# Side-chain replacements in a nanobody against ADP-ribosyl-(dinitrogen reductase) hydrolase

The starting design is a 113-residue nanobody modelled against a gammaproteobacterial ADP-ribosyl-(dinitrogen reductase) hydrolase, or possibly one domain of it. Nothing here has been measured: both the structures and the effects on binding are computed predictions.

Target sequence: MLEITDKIREKLKNKHNVSENMVREAFANRQGCFLKDQREKHGTIPPTHWFVSETDNGIKLKVCFIHLDGVFYIKTAYRANLSEQRIYEKYGS

Starting nanobody: QVQLQESGGGLVQAGGSLRLSCAASGNTSGISAYGWYRQAPGKEREFVAAITRTGRAYYADSVKGRFTISRDNAKNTVYLQMNSLKPEDTAVYYCASVTGDYWGQGTQVTVSS

Predicted structure:
């Protein structure tokens, strides 16, 4: 269901202080839809999608992924800033 | 911990065929989907094809019907069969994980008219 490579897992841990468990919680707690990443229009096939959700202890996490054949391939995840939260509330809820 | 190595590039005349291989080595258990990408001189890198663990394939419109991606899971190898080649297919072809975190060094494909 979720796939996170060793390289992505290390980036999430070291750069963003995000664990794989936090990503799994964000998916499990998601209330909104997936949005397409508009910034990667010409370079993203398959397209990158994202959402904002909370971890079990209330951290608002932005998760970016590619979805192919029923598998979510994680590209990155980090704490969502206020702008990202507002965009998601407007368009993803 | 993952190494991707492309092979099979070369010079071929328009209308010809070429088969690329991408051998994956190291701890590949965390990578289930691979893609081919290409970059021509002076152009941005573009998606060519992707294949999932179960063998489901995805293609850029520009190569549909001419290129076929396949994989041999036992050999950890992904292939790109390129038929009806055109000069505009000239590029360095890269194998990568679909998330873009692992990349091969590329193999040159040159299609002469």
């Amino acid at each position: 269901m979720l796939e996170i490579t060793d390289k992505i897992r290390e980036k999430l841990k070291n750069k963003h202080n995000v664990s794989e468990n936090m990503v799994r919680e964000a998916f499990a707690n998601r209330q909104g839809c997936f949005l397409k990443d508009q910034r990667e229009k010409h370079g993203t096939i398959p397209p990158t999608h994202w959402f904002v959700s909370e971890t079990d202890n209330g951290i608002k996490l932005k998760v970016c992924f590619i979805h192919l054949d029923g598998v979510f391939y994680i590209k990155t995840a980090y704490r969502a800033n206020l702008s990202e939260q507002r965009i998601y509330e407007k368009y993803g809820s | 911990q993952v190494q991707l190595q492309e092979s099979g590039g070369g010079l071929v005349q328009a209308g010809g065929s070429l088969r690329l291989s991408c051998a994956a080595s190291g701890n590949t258990s965390g990578i289930s989907a691979y893609g081919w990408y290409r970059q021509a001189p002076g152009k941005e890198r573009e998606f060519v094809a992707a294949i999932t663990r179960t063998g489901r394939a995805y293609y850029a419109d520009s190569v549909k019907g001419r290129f076929t991606i396949s994989r041999d899971n036992a050999k950890n190898t992904v292939y790109l069969q390129m038929n009806s080649l055109k000069p505009e297919d000239t590029a360095v072809y890269y194998c990568a994980s679909v998330t873009g975190d692992y990349w091969g060094q590329g193999t040159q494909v040159t299609v002469s008219s």

Numbering runs sequentially along each chain rather than by an antibody scheme, and residues belong to the nanobody unless marked as the target's.

All three binding loops take part. In CDR1, Ser32 hydrogen-bonds to target Glu3 and Tyr73. In CDR2, Thr52, Thr54, Arg56 and Tyr58 gather around target Asp69, a loop residue. In CDR3, Val98 and Thr99 lie on the strands bearing target Leu68, Tyr73 and Lys75, while Asp101 and Tyr102 meet the start of a helix at target Thr5 and Lys7. Framework Phe47 rests on target Ile45 and Pro46.

## 1. Ile31 to Ala, Arg56 to Lys

With Ile31 to Ala in CDR1 and Arg56 to Lys in CDR2, predicted affinity is higher than at the start. Position 31 only grazes the target with either side chain. Lys56 still lies against target Asp69 but lacks the arginine's salt bridge, and Ser32 loses a backbone hydrogen bond to target Glu3. These contacts do not explain the gain. Both replacements are kept, and this mutant becomes the parent sequence, the basis for further changes and comparisons.

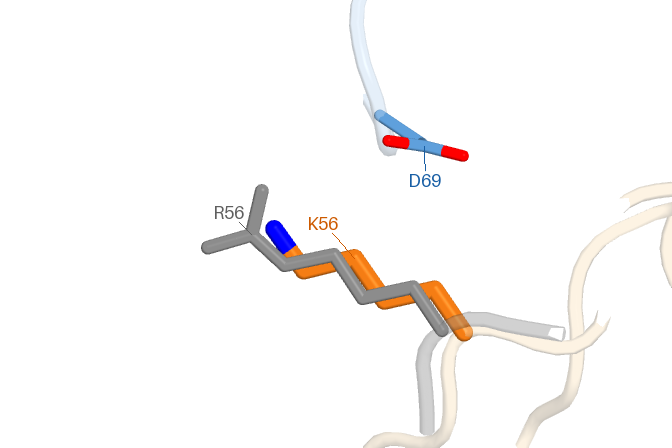
Arg56 to Lys beside target Asp69, with the old side chain gray, the new one orange and the target residue blue. Dashes in these pictures mark polar contacts in a single prediction; only those that persist from model to model count as bonds in the text.

## 2. Ser32 to Phe, Thr99 to Leu

Combining Ser32 to Phe with Thr99 to Leu is predicted to destabilize the complex severely. Phe32 leans on target Thr5 but has no hydroxyl to offer target Glu3 and Tyr73, and both Ala33 and Val98 come away from that tyrosine. Leu99 keeps the threonine's packing partners, so suspicion falls on position 32, although neither replacement is tested alone.

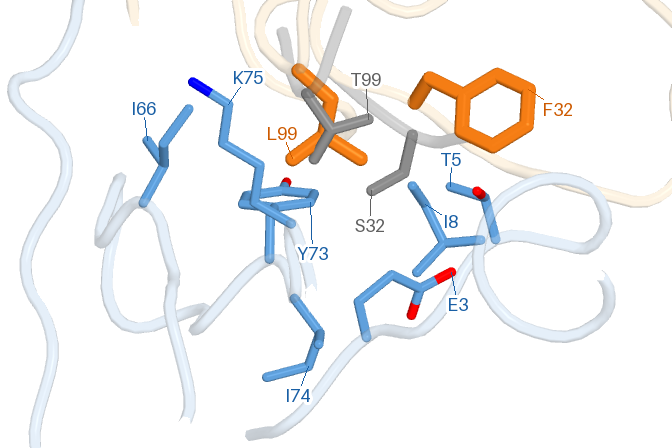
Thr99 to Leu and Ser32 to Phe near target Glu3, Thr5, Tyr73 and Lys75.

## 3. Ala33 to Thr, Arg53 to Trp

Predicted affinity falls with Ala33 to Thr and Arg53 to Trp. Thr33 adds a hydrogen bond to target Tyr73. Arg53 only skims target Glu3 in the parent sequence, and the tryptophan makes similarly faint contact with target Val71 and Tyr73. CDR1 gains other hydrogen bonds, but Ser32 loses target Glu3 and CDR3 sheds some packing, which may outweigh them.

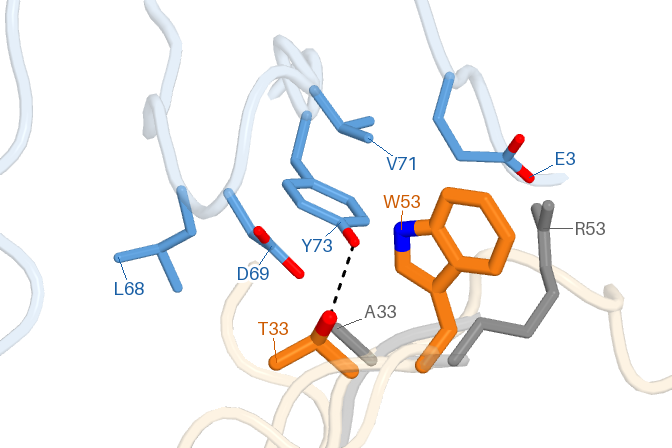
Ala33 to Thr and Arg53 to Trp with target Glu3, Val71 and Tyr73.

## 4. Gly30 to Ala, Ala31 to Ser

Gly30 to Ala with Ala31 to Ser leaves predicted affinity essentially unchanged. Ala30 stays at the fringe of the interface, while Ser31 gains a hydrogen bond to target Glu3. A bond at the rim may do little more than replace one to water. The parent sequence stays.

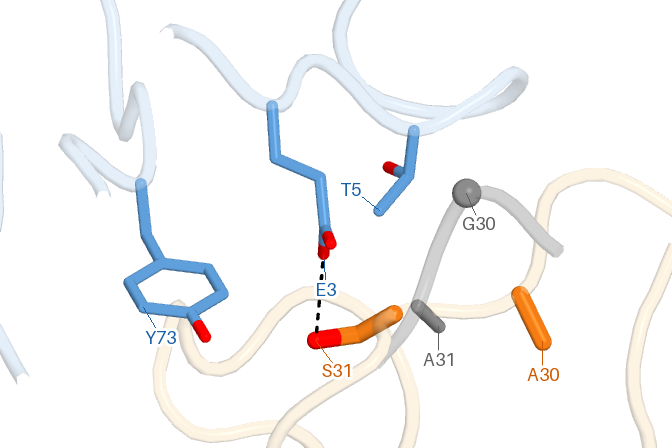
Gly30 to Ala and Ala31 to Ser near target Glu3, Thr5 and Tyr73, with the old binder superposed on the new pose.

## 5. Ala33 to Leu, Arg53 to Ile

The mutant carrying Ala33 to Leu and Arg53 to Ile is predicted to bind far more weakly. Leu33 extends from target Tyr73 to target Leu68, which Val98 now loses, and Ile53 finds no lasting partner. The hydrogen bonds from Ser32 to target Glu3 and from Tyr58 to the backbone of target Asp69 disappear. The larger leucine may be crowding its neighbours out of position.

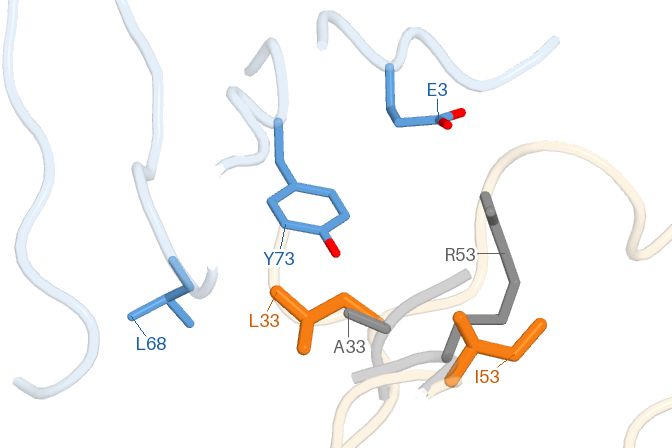
Ala33 to Leu and Arg53 to Ile with target Glu3, Leu68 and Tyr73.

## 6. Ser32 to Ala, Tyr102 to Leu

Together, Ser32 to Ala and Tyr102 to Leu are predicted to impair binding. Without the hydroxyl, position 32 lets go of target Glu3 and Tyr73. Tyr102 lies over target Thr5 and Lys7 and bonds to that lysine's backbone, whereas leucine merely brushes the lysine. Thr52 also parts from target Asp69. Either missing hydroxyl could contribute.

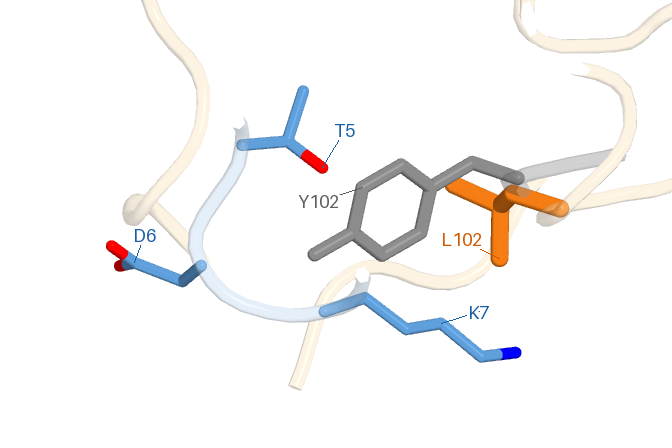
Tyr102 to Leu beside target Thr5, Asp6 and Lys7.

## 7. Thr54 to Tyr, Tyr102 to Phe

Predicted affinity is lower after Thr54 to Tyr and Tyr102 to Phe. Tyr54 fails to reproduce the threonine's hydrogen bond to target Asp69, probably because its hydroxyl sits much farther out. Phe102 preserves the ring packing but loses the bond to the backbone of target Lys7. Each replacement thus removes a polar contact.

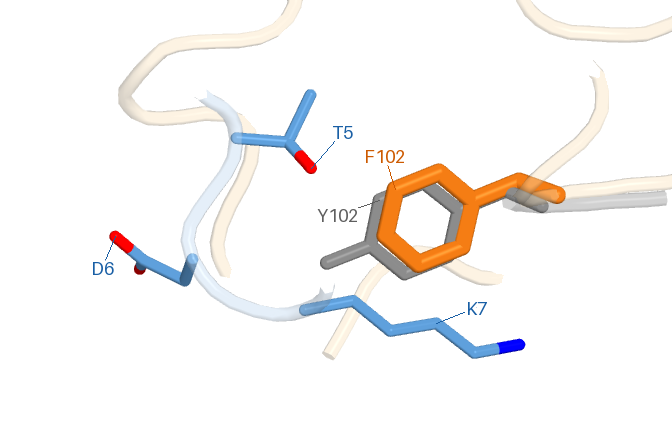
Tyr102 to Phe beside target Thr5, Asp6 and Lys7.

## 8. Thr99 to Ile, Tyr102 to Phe

Pairing Thr99 to Ile with Tyr102 to Phe is predicted to destabilize the complex. Ile99 retains target Tyr73 and Lys75 and also reaches target Ile8, while Phe102 keeps only its packing against target Lys7. Elsewhere, Thr52 leaves target Asp69 and Val98 leaves target Tyr73. The added hydrophobic contact apparently cannot cover these losses.

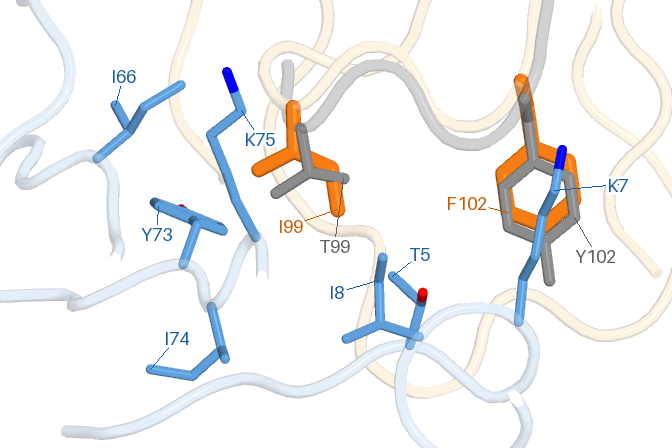
Thr99 to Ile and Tyr102 to Phe among target Lys7, Ile8, Tyr73 and Lys75.

## 9. Ser32 to Lys, Lys56 to Arg

With Ser32 to Lys and the reversion Lys56 to Arg, predicted affinity falls. Both form salt bridges, Lys32 with target Glu3 and Arg56 with target Asp69, but the serine's link to target Tyr73 is gone. Charged groups pay heavily for shedding water, so these ion pairs may return less than they cost.

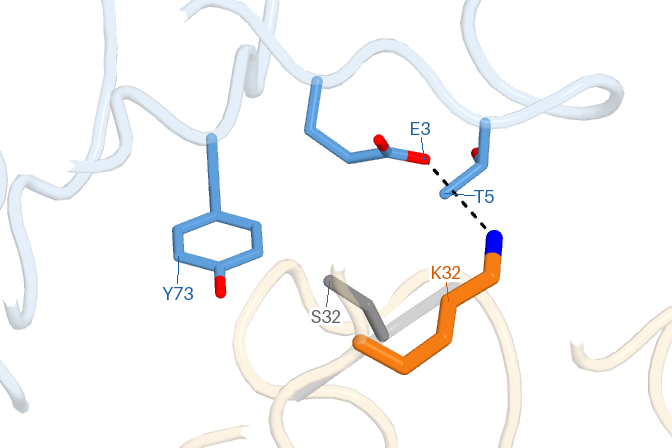
Ser32 to Lys with target Glu3, Thr5 and Tyr73.

## 10. Thr54 to Ser, Tyr58 to Arg

A nanobody with Thr54 to Ser and Tyr58 to Arg is predicted to bind more weakly. Ser54 maintains the hydrogen bond to target Asp69. Arg58 still lies along target Leu68 but drops the tyrosine's bond to the backbone of target Asp69, making it the likelier cause.

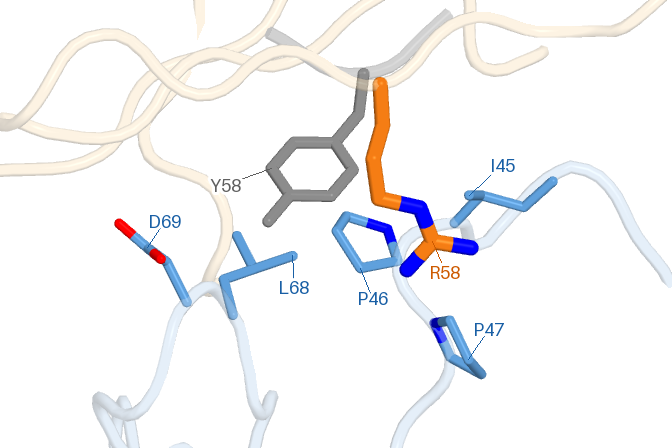
Tyr58 to Arg near target Ile45, Leu68 and Asp69.

## 11. Thr54 to Asn, Asp101 to Trp

Thr54 to Asn plus Asp101 to Trp is predicted to impair binding drastically. The mutant cannot be placed reliably on the target, so only the old contacts offer clues. Thr54 bonds to target Asp69, and Asp101 nestles among target Thr5, Lys7 and Ile8, hydrogen-bonding through both side chain and backbone. A bulky indole plausibly cannot fit that niche.

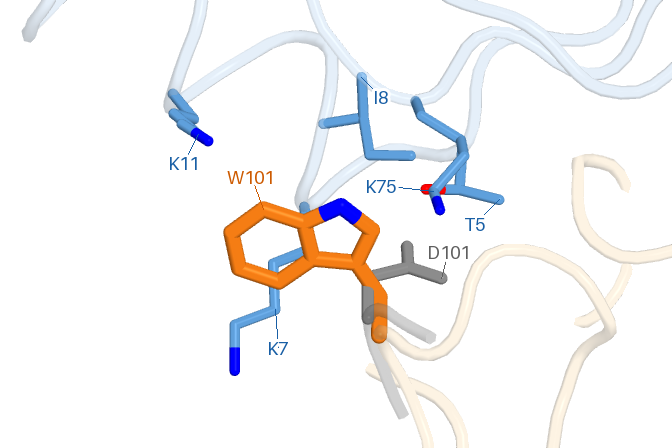
Asp101 to Trp with target Thr5, Lys7, Ile8 and Lys75.

## 12. Ser32 to Ile, Tyr58 to Arg

Predicted affinity is much lower with Ser32 to Ile and Tyr58 to Arg. Both positions give up their hydrogen bonds: Ile32 just skims target Tyr73, and Arg58 hardly reaches target Ile45, Pro47 and Leu68. Thr52 gains packing with target Leu68 but loses its bond to target Asp69. Loosening CDR1 and CDR2 at once may explain the size of the drop.

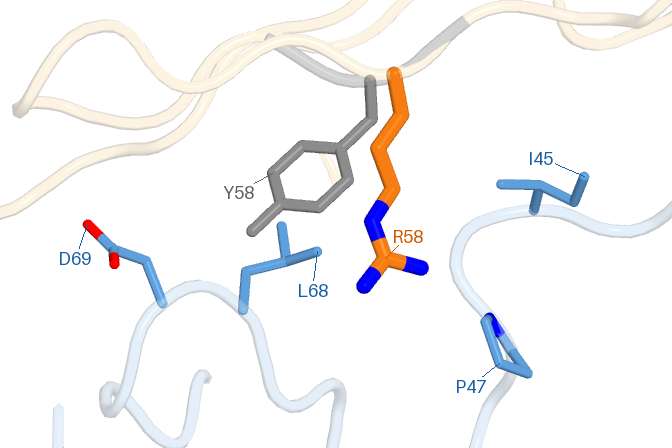
Tyr58 to Arg with target Ile45, Pro47, Leu68 and Asp69.

## 13. Val98 to Pro, Tyr102 to Phe

Introducing Val98 to Pro alongside Tyr102 to Phe is predicted to destabilize the complex greatly. Pro98 holds target Tyr73 but loses target Leu68, and Phe102 again lacks the bond to target Lys7. The penalty exceeds those of the earlier Phe102 mutants, suggesting that proline, with its restricted backbone and missing amide hydrogen, suits CDR3 poorly here.

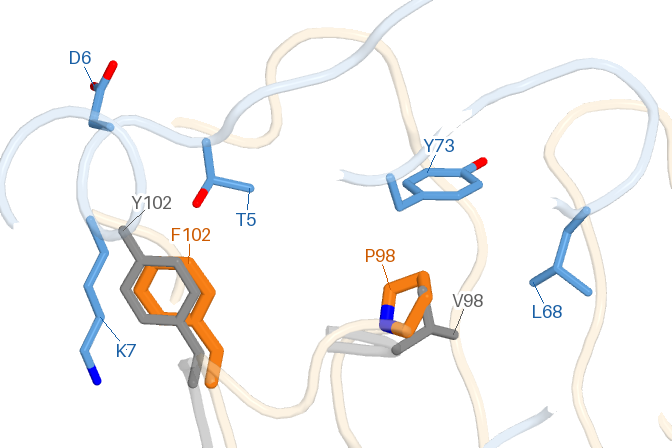
Val98 to Pro and Tyr102 to Phe near target Thr5, Lys7, Leu68 and Tyr73.

## 14. Val98 to Ser, Asp101 to Glu

After Val98 to Ser and Asp101 to Glu, predicted affinity falls steeply. No trustworthy binding arrangement emerges, so the new contacts are unknown. Serine may be too small to replace valine against target Leu68 and Tyr73, and glutamate may carry its carboxylate beyond target Thr5.

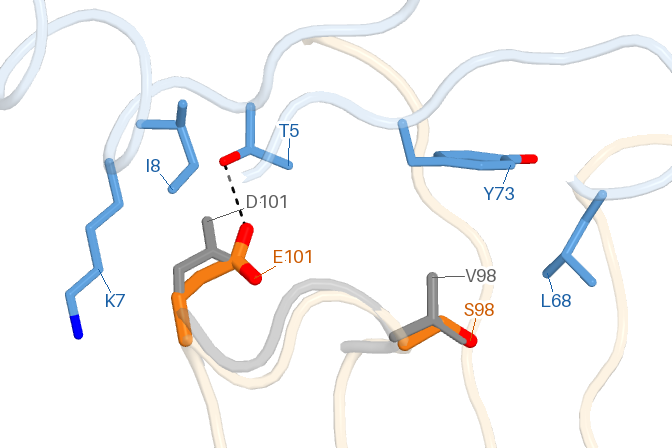
Asp101 to Glu and Val98 to Ser with target Thr5, Ile8, Leu68 and Tyr73.

## 15. Val98 to Ile, Thr99 to Trp

The mutant with Val98 to Ile and Thr99 to Trp is predicted to bind much more weakly. Its position on the target is also too uncertain to read. The original pair sits directly against target Tyr73, so enlarging both may overfill the space between CDR3 and the strand.

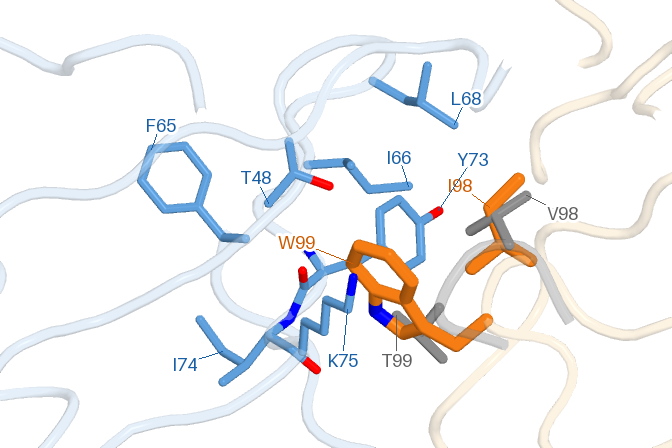
Thr99 to Trp and Val98 to Ile with target Ile66, Leu68, Tyr73 and Lys75.

## 16. Gly30 to Ser, Ala33 to Thr

Predicted affinity holds about level with Gly30 to Ser and Ala33 to Thr. Ser30 engages where glycine scarcely did, touching target Thr5 and bonding to the backbone of target Asp6. Thr33 again bonds to target Tyr73, and Val98 shifts from target Leu68 to target Pro46. The extra bonds bring no clear benefit, and neither replacement is kept.

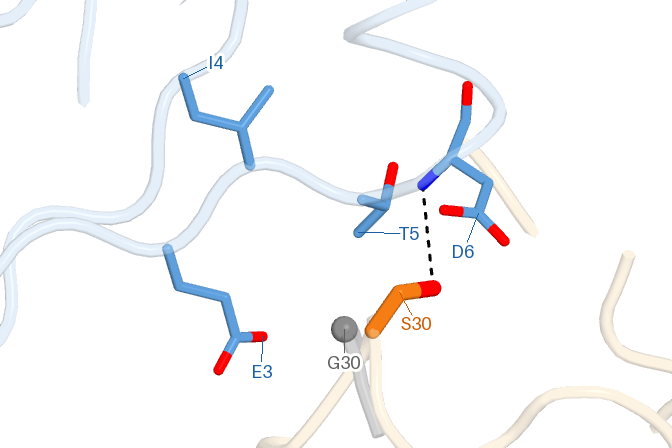
Gly30 to Ser beside target Glu3, Ile4, Thr5 and Asp6.

## 17. Val98 to Asn, Thr99 to Leu

Val98 to Asn together with Thr99 to Leu is predicted to improve binding. Both positions stay against target Tyr73, but their roles change. Asn98 leaves target Leu68, hydrogen-bonds to target Glu3 and rests on target Thr5, while Leu99 covers the hydrophobic patch of target Ile66 and Leu68. Both now make backbone hydrogen bonds to target Lys75, and Asp101 gains a salt bridge to that lysine while giving up packing against target Lys7.

Leu99 made none of these new contacts in mutant 2, alongside Val98 and Phe32, so the arrangement probably depends on its neighbours. Both replacements enter the parent sequence.

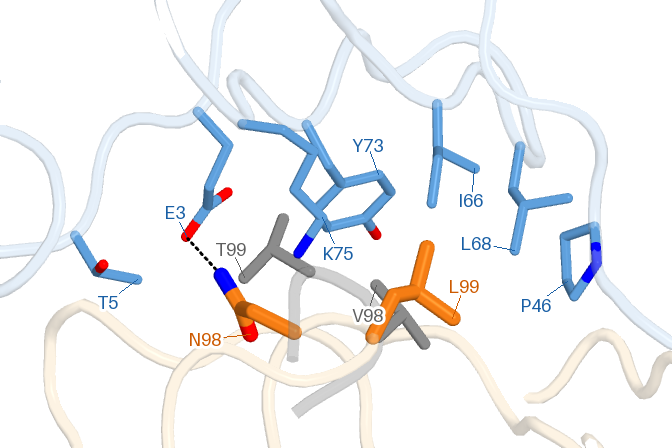
Thr99 to Leu and Val98 to Asn among target Glu3, Ile66, Leu68, Tyr73 and Lys75.

## 18. Ala31 to Leu, Asp101 to Glu

With Ala31 to Leu and Asp101 to Glu, predicted affinity is far lower than for the new parent sequence. Leu31 loses an already faint contact with target Glu3. Glu101 keeps the salt bridge to target Lys75 but not the hydrogen bond to target Thr5, and the bonds from Asn98 to target Lys75 and Tyr102 to target Lys7 also break. Since the charge is conserved, the extra length is a likely source of the disruption.

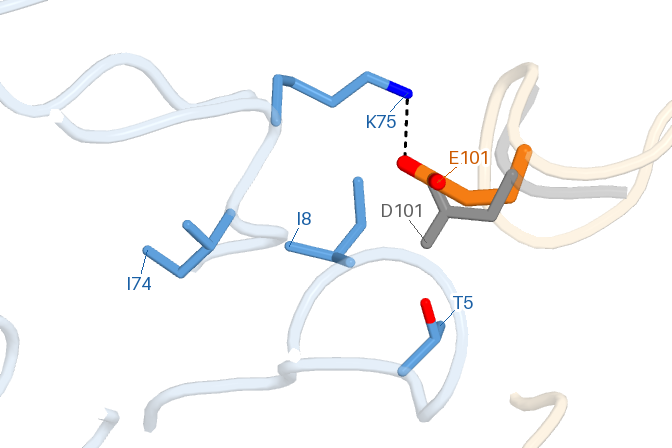
Asp101 to Glu with target Thr5, Ile8 and Lys75.

## What this target wants from a binder

The best design is mutant 17, carrying Ile31 to Ala, Arg56 to Lys, Val98 to Asn and Thr99 to Leu. It is predicted to bind far more tightly than the starting design, with a confidently modelled interface.

Final nanobody: QVQLQESGGGLVQAGGSLRLSCAASGNTSGASAYGWYRQAPGKEREFVAAITRTGKAYYADSVKGRFTISRDNAKNTVYLQMNSLKPEDTAVYYCASNLGDYWGQGTQVTVSS

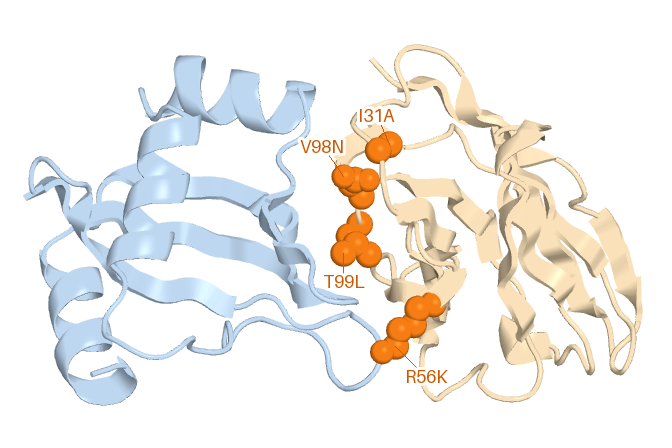
The final complex, with the target pale blue, the nanobody pale orange and the side chains that differ from the start as orange spheres.

Because replacements came in pairs, preferences at single positions are inferences. In CDR3, the predictions favor a polar Asn98 facing target Glu3 beside an aliphatic Leu99 on target Ile66 and Leu68, with both backbones engaging target Lys75. They also favor a short acid at 101 for target Thr5 and Lys75, and a tyrosine at 102 that can bond to the backbone of target Lys7.

In the other loops, they favor well-placed hydroxyls: Ser32 between target Glu3 and Tyr73, and Thr52, Thr54 and Tyr58 around target Asp69, with lysine at 56. Small residues suit positions 30, 31 and 33, and framework Phe47 supplies an aromatic face for target Thr44, Ile45 and Pro46.

The changes to avoid, by these predictions, are large side chains at 32 and 33, proline at 98, tryptophan at 99, a longer residue at 101, and loss of the tyrosines at 58 and 102. An added salt bridge or rim hydrogen bond is not in itself a sign of higher predicted affinity.